Mutational analysis of a nanobody modelled against a Lar family restriction alleviation protein

The starting design was a 124-residue nanobody (VHH), modelled with its CDR3 lying across the strands of a Lar family restriction alleviation protein, possibly a single domain of it.

Starting design: QVQLVESVGGLVQPGDSLRLSCAASGPYSSSTPMAWFRQVPGKEREFVSHIEWGEPPNYADSVEGRFTISRDSAKRTVYLQMNTLAPEDTAAYYCAAVRRSYEGDDEYFEVSSWGQGTLVTVSS

Target: MKLPVCPDCGLPPEFHWKNYTFGSCSGSLKCPNEHYRVQHSYWAGGKNKARHALEQKWAEAVNKIEVKNG

In silico complex, binder last:
């Protein structure tokens, strides 16, 4: 899935991942300048689904901003 | 605190099915997120499945398509239907109540209560 760039700075978003106890995990997708950020909680072993959920959330967030601004 | 009791597991052959149940008591509601974990001796507990009201069920990649989590809210019970069992599914299975917790902007799942665990053995 091709991800839209940040509406503010034009840079592509970057994934960030963090692990917690018992396989609990958090993922985020944000532009390098942190203008916009989306987040998704998941369990270890589910990273592929979490990646897709974050991509969807990012695309929806950017579309909402562009519709609002357009 | 929610108390959780798993059904008796069992010894089965490869390809068999087995259904686990988890009965909840105490401060439990149909909106309480619930999960199944499993543990092979000498390894950490690993996630198996998660059910939360208003969301599709979630599964570890290793069990997706074979295991199904479900809930009967009237009976305060969560189920794990395990089909096409293989020797690598041999483990102690734990029911858990979970909650969402936060570290700054990061939301994650935290286990609030564990069941006692039940052994499932798939012969080789």

Residues are numbered sequentially along each chain, not by an antibody scheme. All structures and effects described here were computed rather than measured.

In CDR3, E103 and D106 formed salt bridges with target K18 and R37, respectively, and E103 and Y108 lay against target Y20. The backbone of D105, E107 and F109 hydrogen-bonded to target R37, S26, Q39, S41 and S24. Binder F37, F47, V98 and F109 gathered around target W43, binder W114 rested on target F22, and binder Y59 and E64 engaged target K49. Each variant was built from and compared with the reference, the best design up to that point, initially the starting design.

1. D was changed to S at position 105 in CDR3, where the backbone had hydrogen-bonded to target R37. The mutation was predicted to be harmless, and the reference was kept. The serine retained that bond and added another to R37, while binder D106 gained one to target S26. A contact made through the backbone probably did not need the acidic side chain.

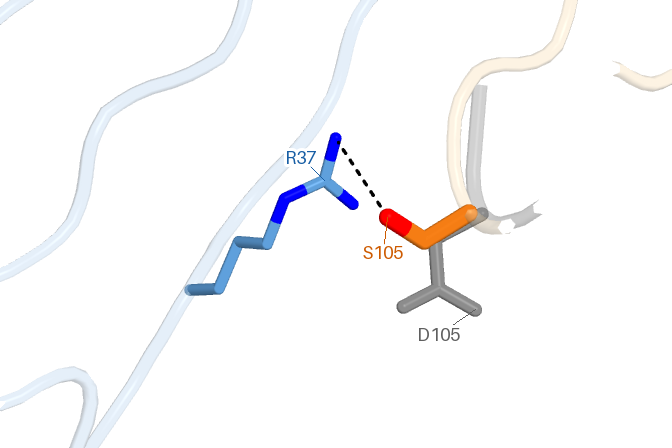
D to S at position 105 beside target R37, with the old side chain in gray, the new one in orange and target residues in blue. These views use one predicted model apiece and draw its polar contacts as dashes; the text counts only contacts that most of the models share.

2. This variant combined N to E at position 58 in CDR2 with Y to W at position 108 in CDR3. N58 had grazed target K49, and Y108 had rested on target Y20. Predicted affinity fell sharply. No reliable binding arrangement emerged, so the contacts could not show whether the added charge or the larger ring was responsible.

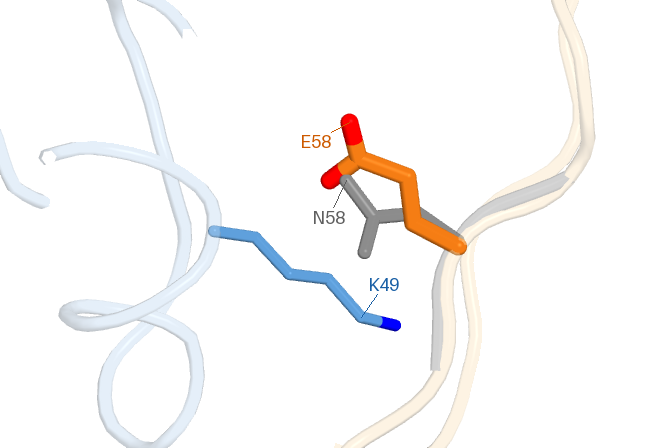
N to E at position 58 near target K49, overlaid on the reference pose.

3. Four CDR3 mutations were made: R to N at position 100, E to G at 103, D to T at 105 and Y to F at 108. R100 had lightly contacted target S41, E103 had engaged target K18 and Y20, D105 had bonded to target R37, and Y108 had lain against Y20. The variant was expected to be a weaker binder. T105 and F108 kept their partners, but N100 had no persistent contact, and G103 only brushed Y20. Losing the salt bridge and hydrogen bond at 103 was a plausible cause, though it was not isolated.

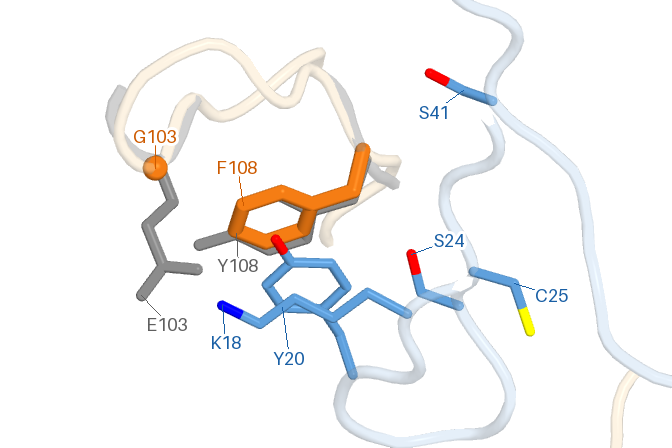
Y to F at position 108 and E to G at 103, with target K18, Y20 and S24.

4. The mutations were Y to L at position 59 in CDR2, with E to R at 103, D to F at 106 and Y to Q at 108 in CDR3. The original residues had contacted target K49, K18 and Y20, R37, and Y20, respectively. The set was predicted to destabilize the complex severely, and no dependable pose was found. Removing two salt-bridging acids and placing an arginine near target K18 may have spoiled the charge match.

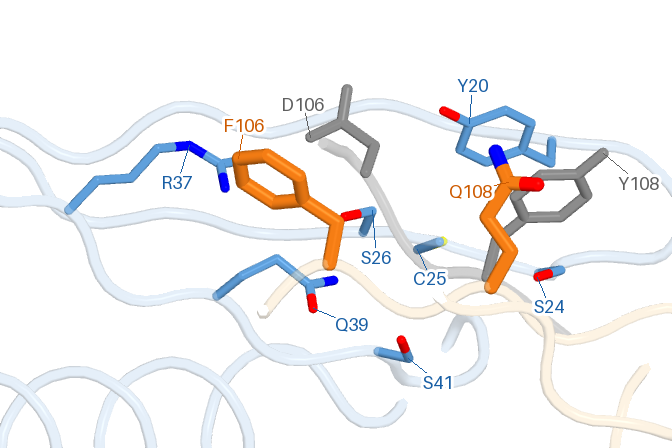
D to F at position 106 and Y to Q at 108, overlaid on the reference pose, with target Y20, S26, R37 and Q39.

5. E to D at position 103 was paired with Y to F at position 108. Both old residues had lain against target Y20, and E103 had also hydrogen-bonded to it and formed a salt bridge with target K18. Predicted affinity rose, and this variant became the reference. D103 and F108 preserved all these contacts, which left the gain unexplained. A shorter acid may have had less flexibility to lose on binding, and the tyrosine hydroxyl at 108 appeared dispensable.

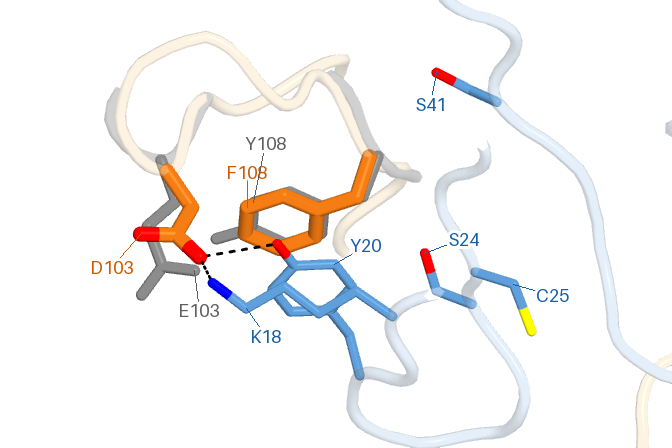
E to D at position 103 and Y to F at 108, with target K18, Y20 and S24.

6. H to Y at position 50 in CDR2 was combined with D to E at 106, F to P at 108 and F to I at 109. H50 had just reached target W43, D106 had paired with target R37, F108 had covered target Y20, and F109 had sat against target S41 and W43. These mutations were predicted to be very harmful, and the model gave no trustworthy arrangement. Proline may have distorted a stretch that bound through its backbone, but two aromatic rings were lost as well.

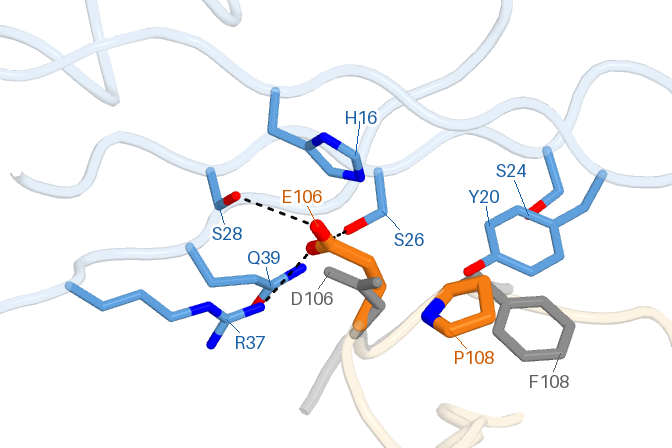
D to E at position 106 and F to P at 108, with target Y20, S26, R37 and Q39.

7. D to S at position 103 and F to L at position 108 altered two residues lying on target Y20, the first of which also bridged to target K18. The pair was expected to reduce affinity greatly. Both new residues still touched Y20, but the salt bridge and hydrogen bond at 103 were gone, and binder E107 lost bonds to target S26 and S41. Mere contact with Y20 seemed insufficient without the acid, the ring or both.

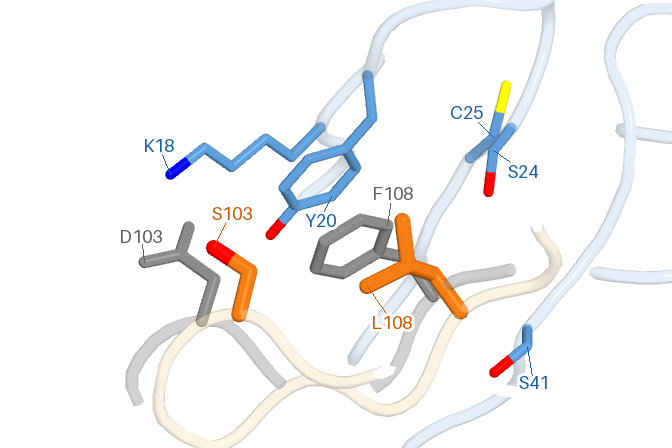
F to L at position 108 and D to S at 103, with target K18, Y20 and S24.

8. This variant carried Y to N at position 59, D to E at 103, F to L at 108 and F to N at 109. Y59 had no lasting contact in the reference, whereas D103 engaged target K18 and Y20, F108 Y20, and F109 target S24, S41 and W43. It was expected to be a much weaker binder. N59 grazed target K49, N109 no longer reached S41, and E103 lacked the polar contacts it had made in the starting design. As in variant 7, leucine at 108 accompanied lost bonds at 103 and 107, suggesting that a ring there helped position the loop.

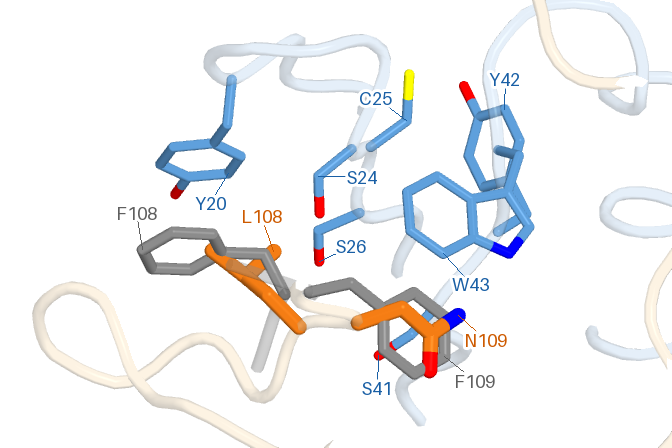
F to N at position 109 and F to L at 108, with target Y20, S24, S41 and W43.

9. E to H at position 107 was made together with F to W at position 108. E107 had hydrogen-bonded to target S26, Q39 and S41, largely through its backbone, and F108 had rested on target Y20. The combination was predicted to be harmful. H107 bonded to Q39 and S41 but not S26, and W108 stayed on Y20, while binder D103 lost its hold on both target K18 and Y20. The larger indole may have displaced D103, although the histidine could also have shifted the loop.

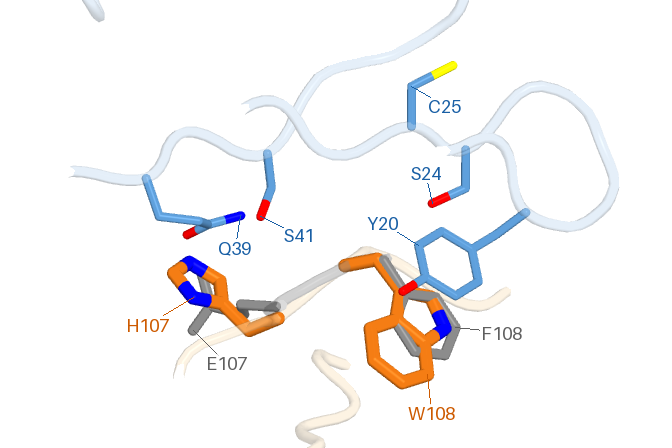
E to H at position 107 and F to W at 108, with target Y20, Q39 and S41.

10. V was changed to I at position 111, a CDR3 residue without a persistent target contact. The mutation was predicted to stabilize the complex and was carried into the new reference. I111 made light contact with target F22 and W43. Its extra methyl group probably extended the nonpolar surface just far enough to meet these rings.

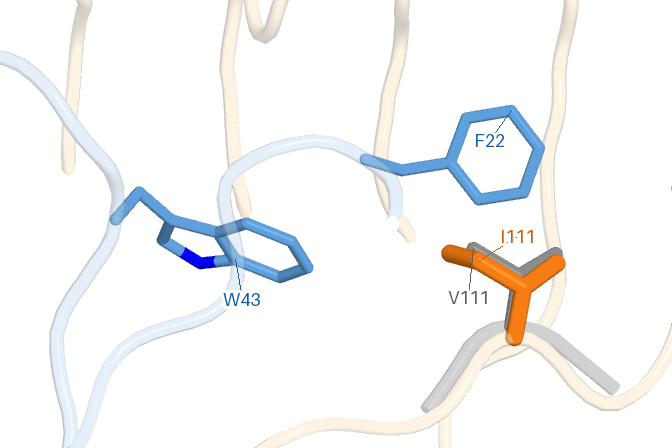
V to I at position 111, with target F22 and W43.

11. F to I at position 108 and F to E at position 109 replaced the rings lying on target Y20 and on target S41, Y42 and W43, respectively. Predicted affinity dropped steeply. I108 still touched Y20, and E109 kept the backbone bond to target S24 and hydrogen-bonded to W43, but no longer covered S41 or Y42. Binder R45, H50 and D105 also lost contacts. A charge beside the nonpolar W43 cluster was probably costly, as may have been the missing ring at 108.

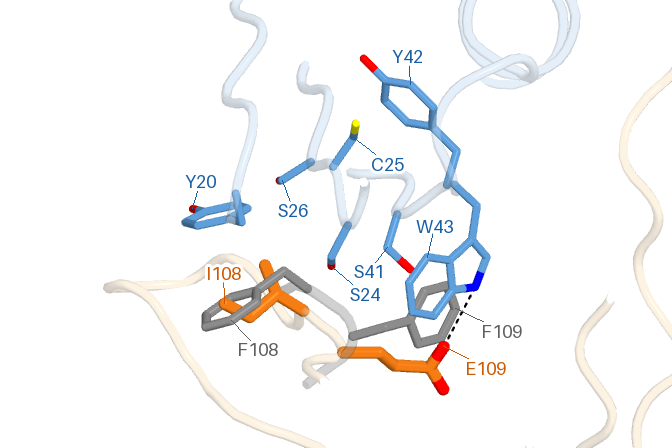
F to E at position 109 and F to I at 108, with target Y20, S24, S41 and W43.

12. The same two phenylalanines, on target Y20 and the patch around target W43, were mutated F to Y at position 108 and F to V at position 109. This was expected to reduce affinity. Y108 remained on Y20, but V109 gave up target S41 and Y42, binder V98 left W43, and binder E107 lost its backbone bond to S41. The branched valine may have fitted poorly, though reversing one mutation from variant 5 could also have contributed.

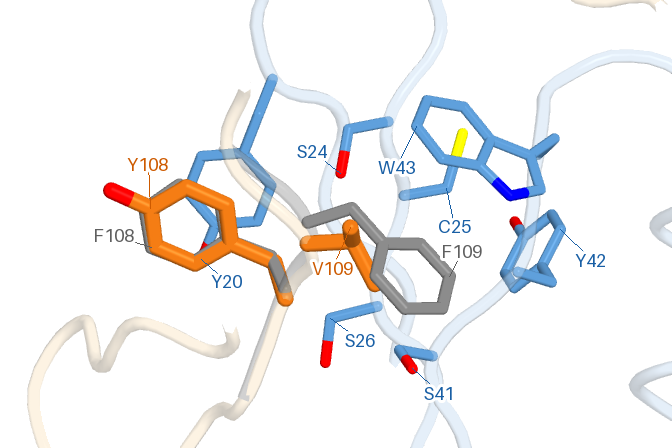
F to V at position 109 and F to Y at 108, with target Y20, S24, S41 and W43.

13. D to V at position 105 was combined with F to N at position 109. The old residues had bonded through their backbones to target R37 and S24, respectively, and F109 had covered target S41, Y42 and W43. Predicted affinity was essentially unchanged, and the reference stood. V105 only skimmed target K18 and R37, while N109 kept S24 and W43. Binder E107 lost two bonds, perhaps offset by new contacts from binder D106 to target S26 and Q39. The ring at 109 thus appeared dispensable in this setting, with F108 intact.

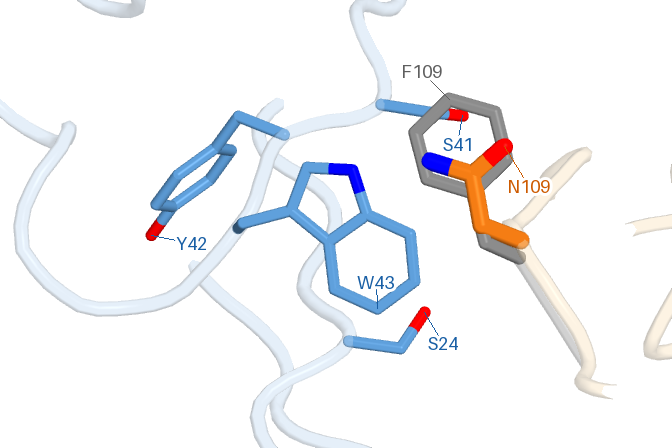
F to N at position 109, with target S24, S41, Y42 and W43.

14. Four CDR3 acids were mutated: D to G at position 103, D to E at 105, D to L at 106 and E to R at 107. Between them they had bonded to target K18, Y20, S26, R37, Q39 and S41. The variant was expected to be a far weaker binder, and it could not be placed reliably on the target. A loop stripped of most of its negative charge probably suited the basic K18 and R37 poorly.

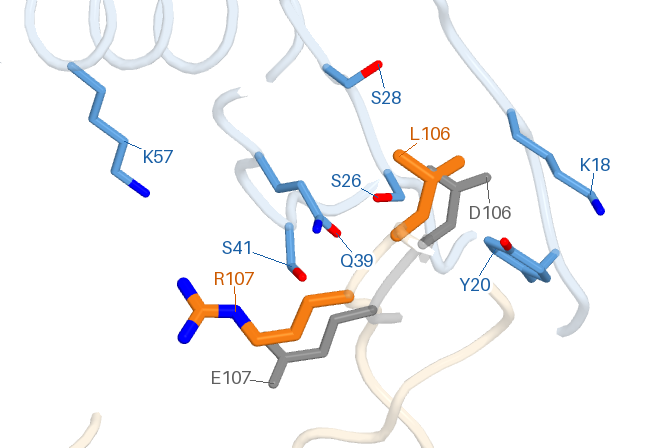
D to L at position 106 and E to R at 107, with target K18, S26, Q39 and S41.

15. D to Y at position 106 altered the residue that formed a salt bridge with target R37. Predicted affinity fell. The tyrosine lay against target H16, K18 and S26, while binder D105 pressed against R37 and came near the like-charged target E34. The new packing apparently did not make up for the lost salt bridge and this repulsion.

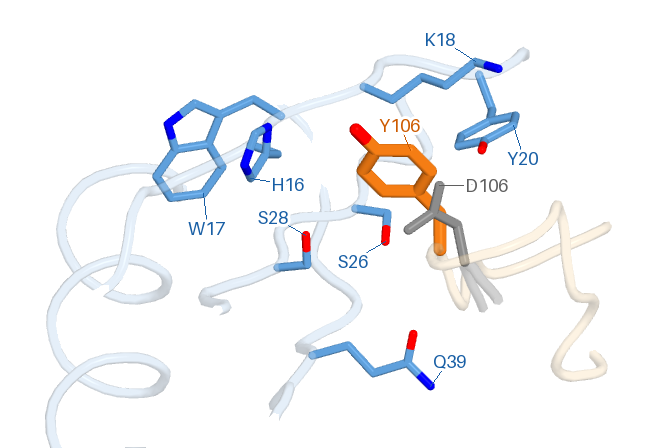
D to Y at position 106, with target H16, K18 and S26.

16. The mutations were D to G at position 103, D to S at 106, F to W at 108 and F to L at 109. The two aspartates had paired with target K18 and R37, and the two rings had lain on target Y20 and around target W43. The set was predicted to be strongly destabilizing, and no credible pose was obtained. The loss of both salt bridges was a likely contributor, and tryptophan at 108 had also featured in variants 2 and 9.

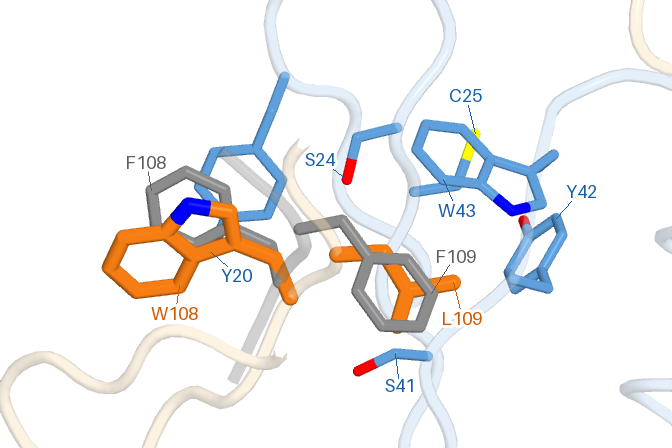
F to L at position 109 and F to W at 108, with target Y20, S41 and W43.

17. P to I at position 33 in CDR1 and N to V at 58 in CDR2 were combined with D to Y at 106 and E to Y at 107. P33 had no lasting contact, N58 had brushed target W43, D106 had paired with target R37, and E107 had bonded to target S26, Q39 and S41. The variant was expected to enhance affinity and became the reference. I33 and V58 made no persistent contact, and Y107 kept the backbone bonds. Y106 lay across target K18, S26, G27, S28 and Q39 and hydrogen-bonded to S28. Binder D105 took over the salt bridge with R37, and binder D61 gained one with target K49. Since Y106 alone had been predicted to be harmful, its partners probably let it settle differently, but no single mutation could be credited.

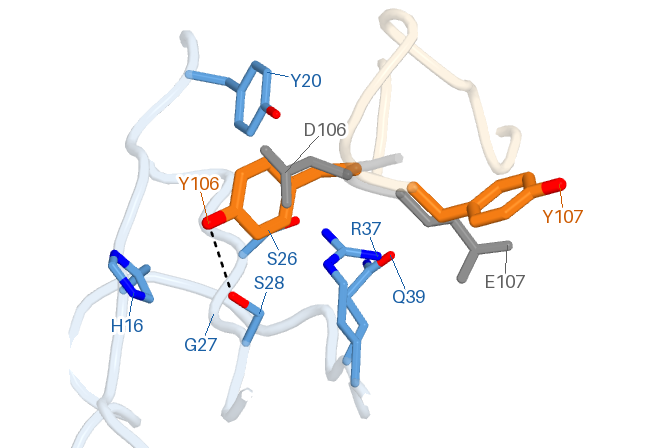
D to Y at position 106 and E to Y at 107, with target S26, G27, S28, R37 and Q39.

Variant 17 was the best design overall and was expected to be a much stronger binder than the starting design, with a confidently modelled interface. It retained the mutations of variants 5, 10 and 17.

Final design: QVQLVESVGGLVQPGDSLRLSCAASGPYSSSTIMAWFRQVPGKEREFVSHIEWGEPPVYADSVEGRFTISRDSAKRTVYLQMNTLAPEDTAAYYCAAVRRSYDGDYYFFEISSWGQGTLVTVSS

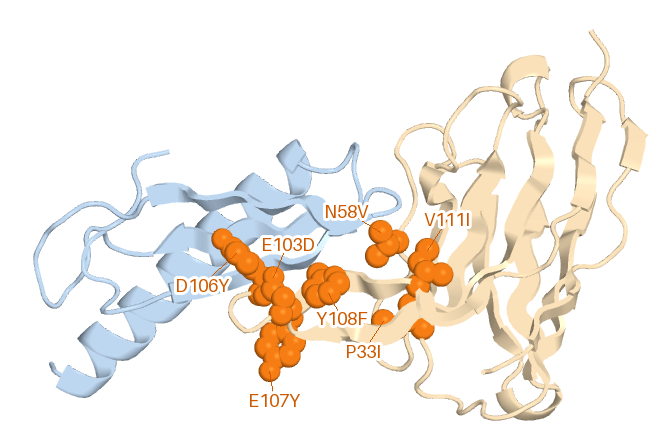
The final complex, with the target in pale blue, the binder in pale orange and side chains differing from the start as orange spheres.

The predictions favored a CDR3 whose backbone at 107 and 109 bonded to target S24, S26, Q39 and S41, flanked by charge pairs. Aspartate at 103 suited target K18 and Y20, and an acid at 105 or 106 served target R37. Tyrosine at 106 was favored only in the combination where D105 took that role. Binder D61 and E64 complemented target K49.

The preferred packing came from phenylalanine at 108 on target Y20 and from nonpolar residues around target W43 and F22: binder F37, F47, V98, F109, I111 and W114. Position 105 tolerated substitution while D106 was present, and 109 tolerated asparagine in one setting. The predictions argued against removing the acid at 103, leaving R37 without an acidic partner, placing tryptophan or a non-aromatic residue at 108, and putting an acid at 109, although most of these changes were tested only alongside other mutations.